# Designing a minibinder against a DUF3224 protein

The target was a bacterial DUF3224 domain-containing protein.

Target sequence: MIATGTFEVDLTPQEDEAAPAGRMVINKTYQGGLAGKGLGQMISKRTDNGVAVYFAIEEFEGTLKGRAGTFSLLHNGNMSAETQSLNISVLEGSASGDLAGLKGAMRIIQQDGKHSYELDFEL

Starting binder: GRRRLYYDPEYDAFIEVDIIEDGGRRTIEAKVYYRRAGSDERALLFRLTPQEYGDISEEEALERFEEMLDEVLDNVLFFFLFINR

The predicted pose of the binder on its target:
Amino acid sequence: MIATGTFEVDLTPQEDEAAPAGRMVINKTYQGGLAGKGLGQMISKRTDNGVAVYFAIEEFEGTLKGRAGTFSLLHNGNMSAETQSLNISVLEGSASGDLAGLKGAMRIIQQDGKHSYELDFEL
Amino acid sequence: GRRRLYYDPEYDAFIEVDIIEDGGRRTIEAKVYYRRAGSDERALLFRLTPQEYGDISEEEALERFEEMLDEVLDNVLFFFLFINR
Repeated sequence: MIATGTFEVDLTPQEDEAAPAGRMVINKTYQGGLAGKGLGQMISKRTDNGVAVYFAIEEFEGTLKGRAGTFSLLHNGNMSAETQSLNISVLEGSASGDLAGLKGAMRIIQQDGKHSYELDFEL
Repeated sequence: GRRRLYYDPEYDAFIEVDIIEDGGRRTIEAKVYYRRAGSDERALLFRLTPQEYGDISEEEALERFEEMLDEVLDNVLFFFLFINR
């Protein structure tokens, strides 16, 4: 099954002198097949030679195609001079409510000047 | 409030920085945009939430904000740009 829509992103940098990598709180507002909010914690690093990585755990609360619940998304983004990738998946076992048993992967695309997503999912 | 505009040629990104003074509080926030290929239209990538600065000059507040902004751009901006290409 496919859910599509848009989201907005607010980033809040975190000051943490003990942390070895950059940290941010991500606030997303989802519209469309997902309707609700995502709250994420992001860590990131960039090397002097231009290799970059980020990881995040995002907690969604709202509805998926009208089914109410919560679930977690795992993010891993990677970049080098040769390759770029972004993997976003539902953490298996994280879903609650009418979304219990949710599995899926999300793809991010740009459309009409907004962040767009496709969630390929099964219940 | 006042607005400063920045351009990052490495990523072809535009940054709007807004300085808001209200009731003795100074807040600074930013919106980061990219340019669509073959166009002068800009699309919003993300917003930095307002940062509050008190008991320092506007010049010092901007310096601190710009240091933080540079770190954000170095660590995250290209993921938003490359993912959307």

Nothing was measured in a laboratory: all structures and effects below were computed predictions.

## The strand beside target residues V9 to P13

The first mutant carried L48I in the binder's fourth strand, where leucine had rested against target P13. The mutation probably left the binder holding the target more tightly, and this design became the parent, the basis for further mutation. Isoleucine kept the same contact, so the gain may have come from the preference of β-branched residues for strands.

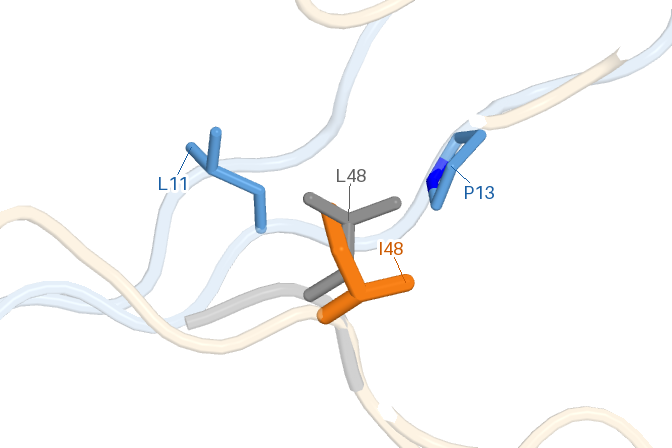
L48I beside target L11 and P13, with the old side chain gray, the new one orange and target residues blue. Dashes in these pictures mark polar contacts in a single prediction; the discussion ignores those that don't recur across predictions.

F46Y and I48T altered two strand residues that had lain against target V9 and L11, and against P13, respectively. Edited this way, the binder was predicted to bind far less strongly, and the parent was kept. No reliable pose emerged. Both mutations brought hydroxyl groups to a nonpolar surface, a plausible cost, but neither could be blamed alone.

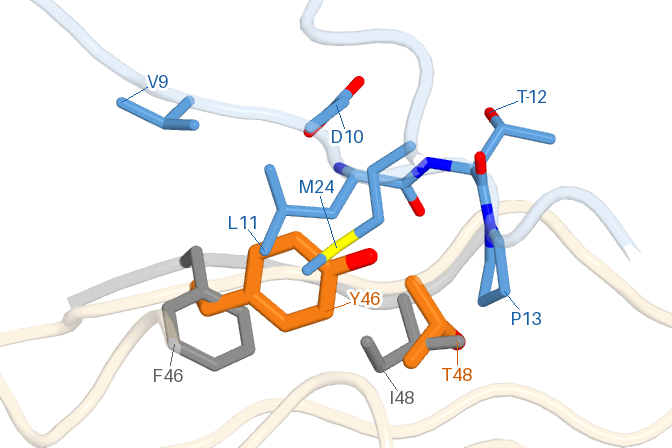
F46Y and I48T laid onto the parent's pose, with target V9 to P13 and M24.

## The helix and the flanking loops

V72I changed a helix residue touching target P13 and M24, while F82N changed a tail residue lying along target Q84, S85 and L86. In terms of binding, the pair presumably put the mutant on par with the parent, which stayed. Binder I72 kept both partners and I48 gained target L11, perhaps compensating for an N82 that only grazed target Q84.

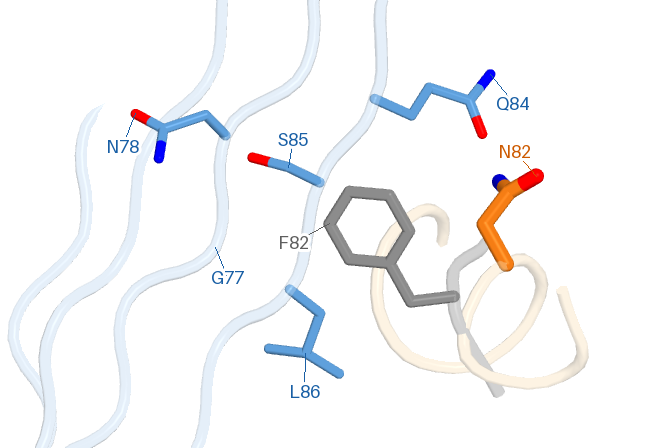
F82N with target Q84, S85 and L86.

L45Y, T49M and R85M came together. Binder L45 had hydrogen-bonded through its backbone to target H115, T49 had touched target D10 and bonded to L11 and T12, and the terminal R85 had brushed target Q84. The mutant was expected to bind far less avidly than the parent and was dropped. The backbone bonds survived, but M49 lost the bond to target T12, and binder A43 left target G113. The missing threonine hydroxyl may have contributed.

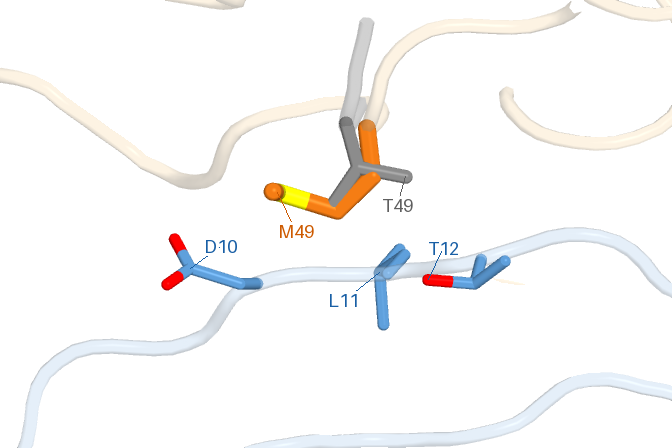
T49M with target D10, L11 and T12.

Y34E, in the third strand, accompanied N75E and F78P in the helix. The old residues had, respectively, grazed target Q110, grazed S44 and leaned on M79. Relative to the parent, the modelled interaction became stronger, and all three were carried forward. Binder E75 hydrogen-bonded to target S44, P78 kept target M79, and E34 had no steady partner. New bonds also formed elsewhere, to target Q84, Q110 and D112. Glutamate's longer reach or a proline-induced adjustment of the helix could have helped.

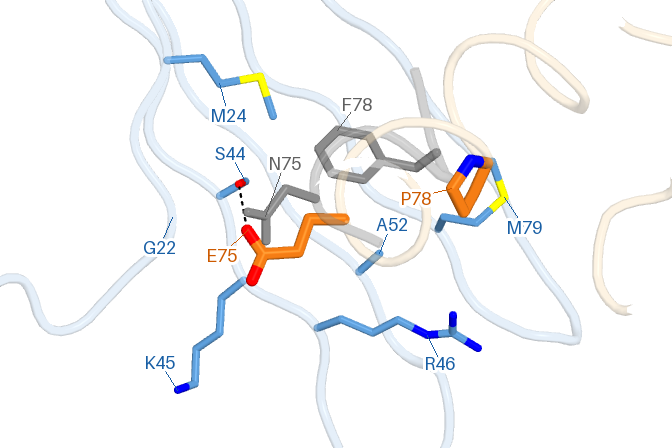
N75E and F78P with target S44, R46 and M79.

The next mutant combined M68F, V76L and F82N. In the helix, M68 had touched target P13 and V76 had touched target M24 and M42, while F82 in the tail had met target M79 and Q84. These mutations probably left the binder holding far less tightly, and were discarded. Binder F68 additionally reached target E15, and L76 target Y54, but N82 made little contact and bonds to target R46 and Q110 disappeared. Since F82N had been tolerated in another setting, crowding by the larger helix residues was a plausible cause.

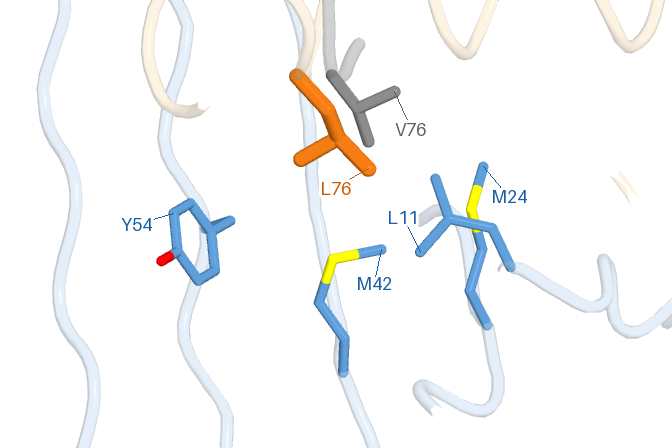
V76L with target M24, M42 and Y54.

## Polar edges and the nonpolar centre

R47Y replaced a strand arginine that had formed a salt bridge with target D10 and backbone bonds with V9 and L11. With this mutation, the binder was predicted to bind about as strongly, and the parent was retained. Tyrosine lay against target D10 and kept the bond to L11, while binder E34 gained bonds to target D112 and G113. The salt bridge appeared dispensable.

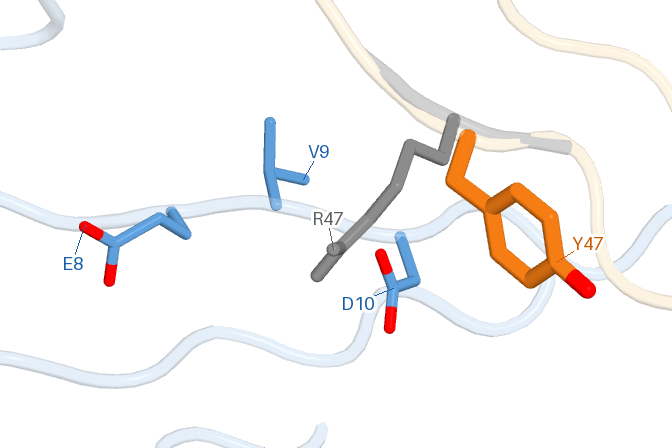
R47Y with target E8, V9 and D10.

F79Q altered a helix residue nestled among target A52, V53, Y54, G77, N78 and M79. As a binder, the mutant was presumably far inferior to the parent, and it was set aside. Glutamine retained only target Y54, and neighbouring binder residues lost bonds to target Q84 and Q110. A flexible, polar side chain seemingly could not fill the site as the aromatic ring had.

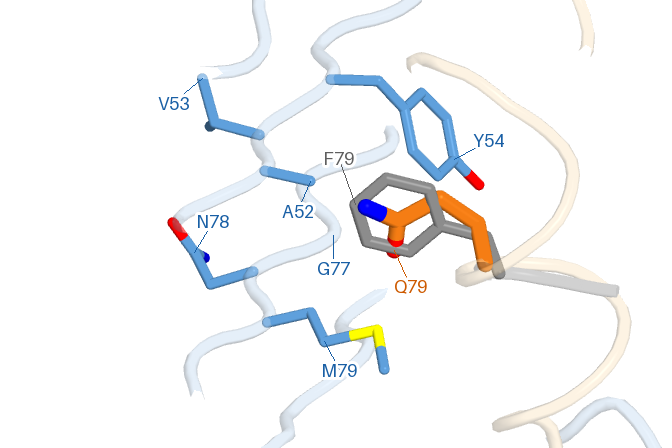
F79Q with target A52 to Y54 and G77 to M79.

I48L, T49P and V76L changed, respectively, the binder's contact with target P13, its hydrogen bonds to L11 and T12, and its packing against M24 and M42. This mutant was expected to bind far less avidly than the parent and was not kept. Binder L76 held its partners, but L48 only brushed target L11, and P49 touched target D10 without the former bonds. Proline lacks both an amide hydrogen and a hydroxyl, which likely mattered, although undoing L48I may have added to the cost.

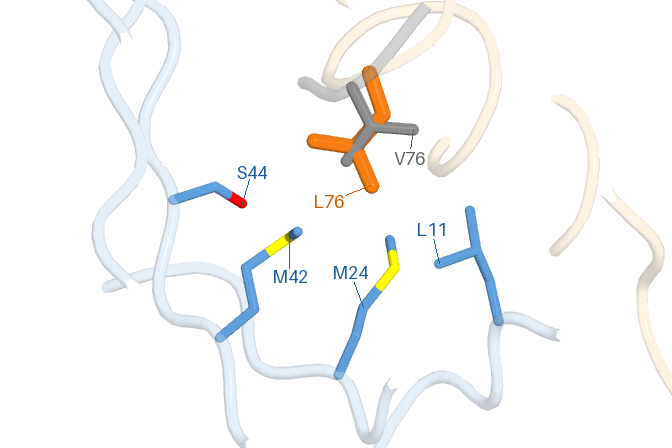
V76L with target L11, M24, M42 and S44.

## Around target R46

Y11R replaced a binder loop tyrosine that had hydrogen-bonded to target R46. Relative to the parent, the computed interaction was neither stronger nor weaker, and tyrosine stayed. The new arginine found no steady partner, while binder L45 and F82 gained packing elsewhere. The lost bond apparently contributed little or was readily offset.

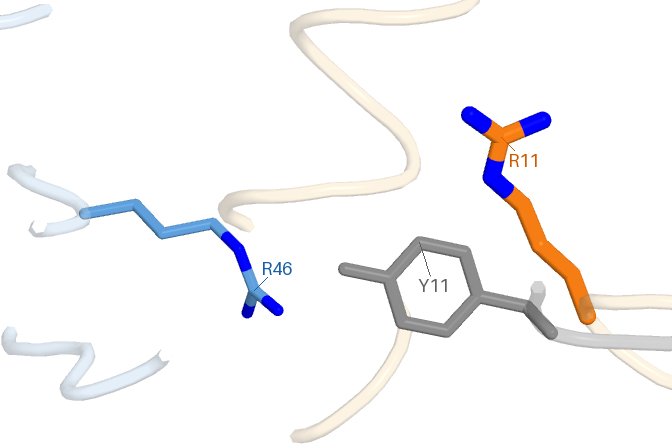
Y11R with target R46.

D74W changed a helix residue that had barely reached target R46, and F82Y one that had rested on target M79 with a backbone bond to Q84. The pair probably left the binder holding more tightly, and became the new parent. Binder W74 lay against target R46 and bonded to it through the backbone, whereas Y82 kept the old contacts. An indole suits the flat, charged group of arginine, though the two mutations were not tested separately.

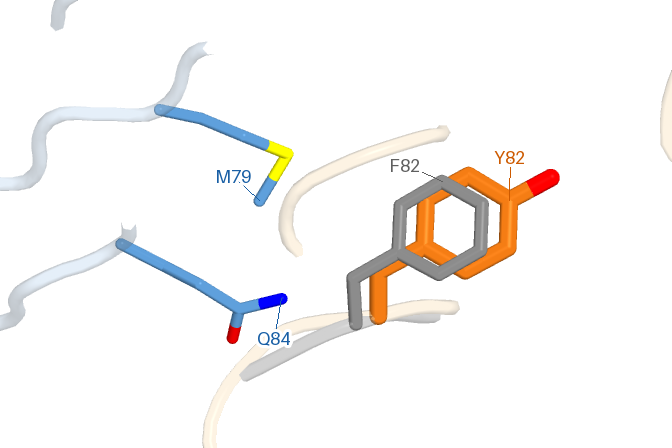
F82Y with target M79 and Q84.

## The surface around target L11 and M24

T49R replaced the loop threonine that had hydrogen-bonded to target L11 and T12. So edited, the binder was predicted to bind less strongly, and the parent stood. Arginine kept the backbone pairing with target L11, reached N27 and formed a salt bridge with D10, but threonine's other bonds vanished and binder I48 left target P13. A short hydroxyl side chain seemed worth more here than a new charge pair.

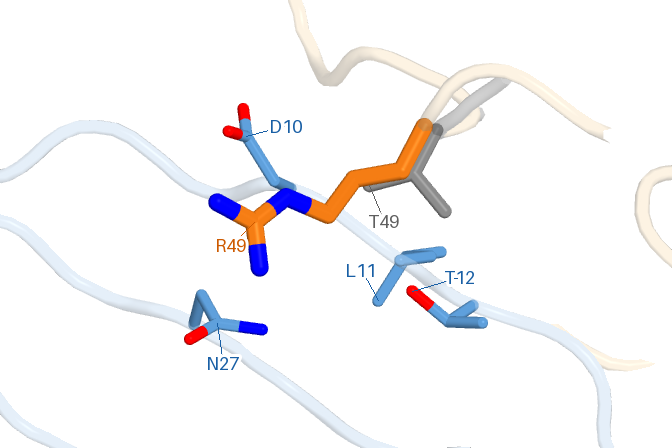
T49R with target D10, L11, T12 and N27.

R36P altered a loop residue touching target D112, and V72R the valine on target P13 and M24. In binding terms, the mutant was presumably inferior to the parent, and it was dropped. Binder P36 only grazed target G113, R72 exchanged target P13 for G22, and bonds to target R46 and G113 were lost. Either a charge on the nonpolar patch or a stiffened loop could have been responsible.

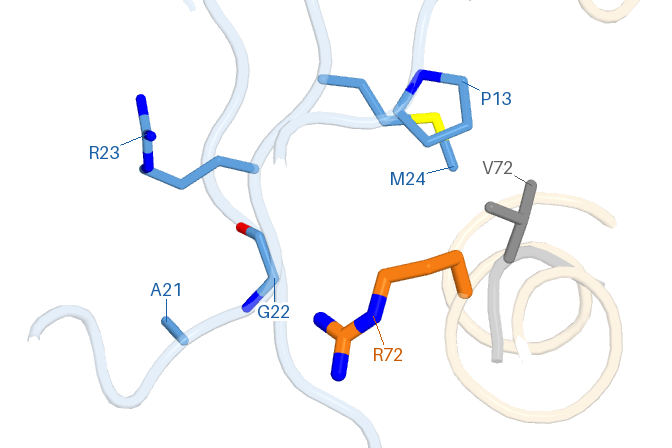
V72R with target P13, G22 and M24.

## The binder's tail

V72F was combined with N84T and R85N. Binder V72 had touched target P13 and M24, N84 had bonded to target I108 and Q110, and R85 to target Q110. The mutant was expected to bind less avidly than the parent, which was kept. Binder F72 added target L11, and the tail traded target Q110 for bonds to Q84, L86 and M106 to I108. Binder F79 meanwhile lost target G77 and N78, a disturbance that may have outweighed the new bonds.

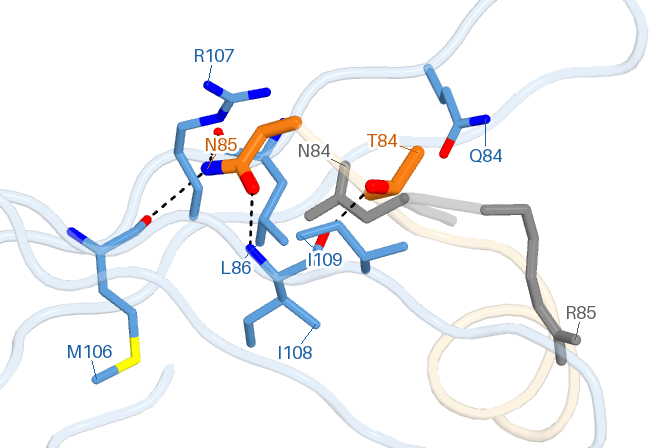
N84T and R85N, with the old binder laid onto the new pose, beside target Q84, L86 and M106 to I109.

Y82G removed the ring that had rested on target M79, at a residue whose backbone bonded to target Q84. Relative to the parent, the modelled interaction was weaker, so tyrosine remained. Glycine scarcely met either partner, and binder I83 and N84 lost bonds to target Q110 and I108. Because asparagine had once been tolerated here, glycine's flexibility may have mattered alongside the missing ring.

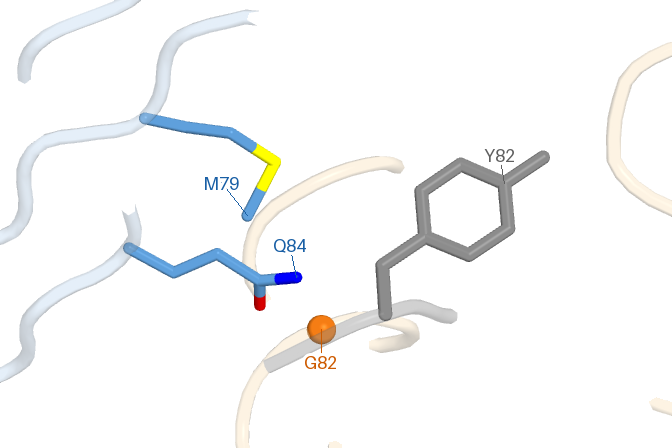
Y82G with target M79 and Q84.

## The rim of the interface

R47K exchanged the arginine paired with target D10 for another cation. It probably left the binder holding about as tightly, and was not adopted. Lysine lost the salt bridge but still touched target D10 and kept the backbone bonds to V9 and L11. As with tyrosine, the backbone seemed to matter more than the side chain.

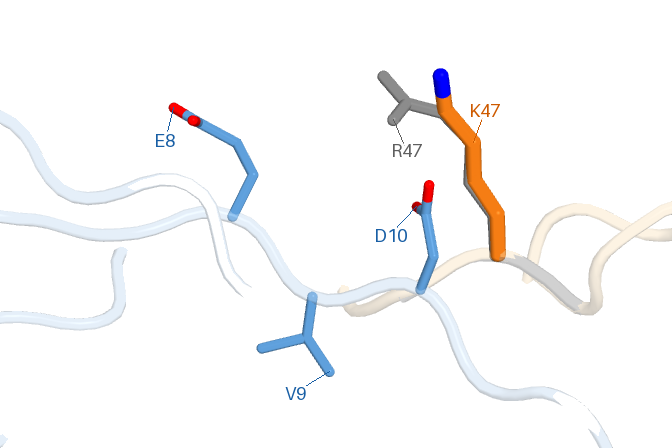
R47K with target E8, V9 and D10.

I48M and W74Q changed the residues lying against target P13 and R46, respectively. The mutant was expected to bind far less avidly than the parent and was discarded. Binder M48 still met target P13, but Q74 hardly reached target R46, and bonds to target Q110 and G113 were lost. Losing the indole was a likely cause, though the loss of β-branching in the strand could have shared in it.

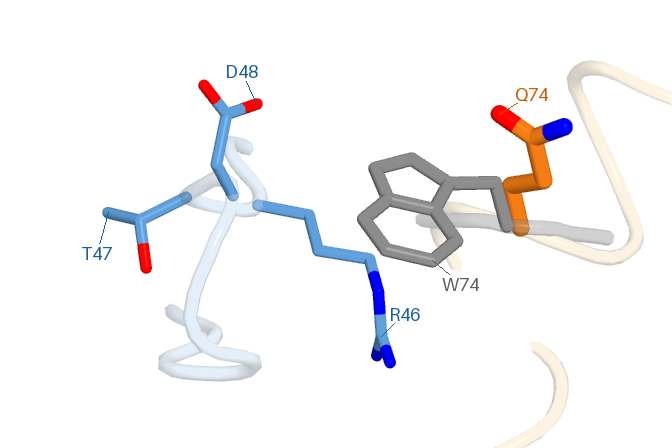
W74Q with target R46, T47 and D48.

Q51L altered a fifth-strand residue that had only skimmed target T12 and P13. For binding, it presumably left the mutant on par with the parent, which was retained. Leucine made equally faint contact, suggesting a position too peripheral to matter much.

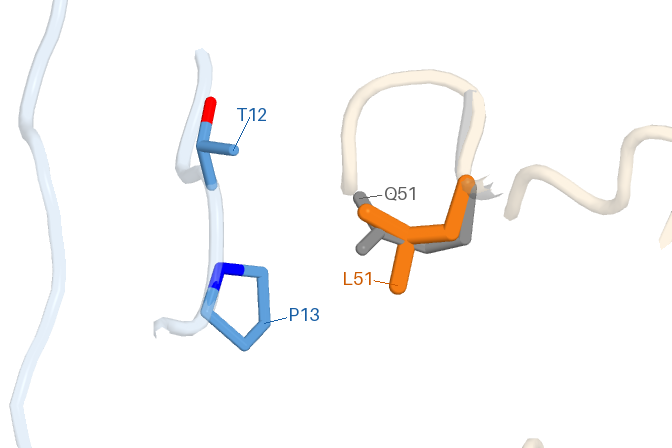
Q51L with target T12 and P13.

## The interface as a whole

The best design carried Y34E, L48I, D74W, N75E, F78P and F82Y, and was predicted to bind far better than the starting binder.

Final binder: GRRRLYYDPEYDAFIEVDIIEDGGRRTIEAKVYERRAGSDERALLFRITPQEYGDISEEEALERFEEMLDEVLWEVLPFFLYINR

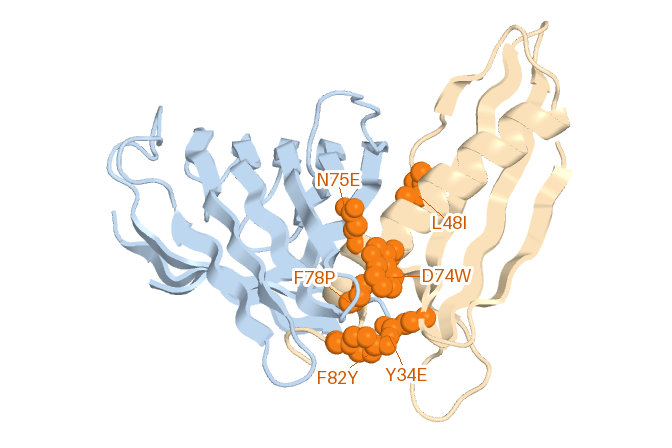
The final complex, with the target pale blue, the binder pale orange and side chains that differ from the start as orange spheres.

The predictions favored a binder strand paired through its backbone with target V9 and L11, with nonpolar F46 and I48 and the hydroxyl of T49 bonding to target T12. In the helix, they favored aromatic F79 in the site around target Y54, and compact nonpolar residues at binder positions 72 and 76 over target M24. Binder W74 against target R46, E75 against target S44, and P78 and Y82 against target M79 all belonged to favored combinations, though none was introduced alone. Binder positions 11, 47 and 51 tolerated the substitutions tried.

The changes most clearly disfavored were a polar replacement for binder F79, loss of T49 and glycine at position 82. Combined mutants also cautioned against added polarity at binder positions 46 and 48, a charge or ring at 72, and extra bulk at 76.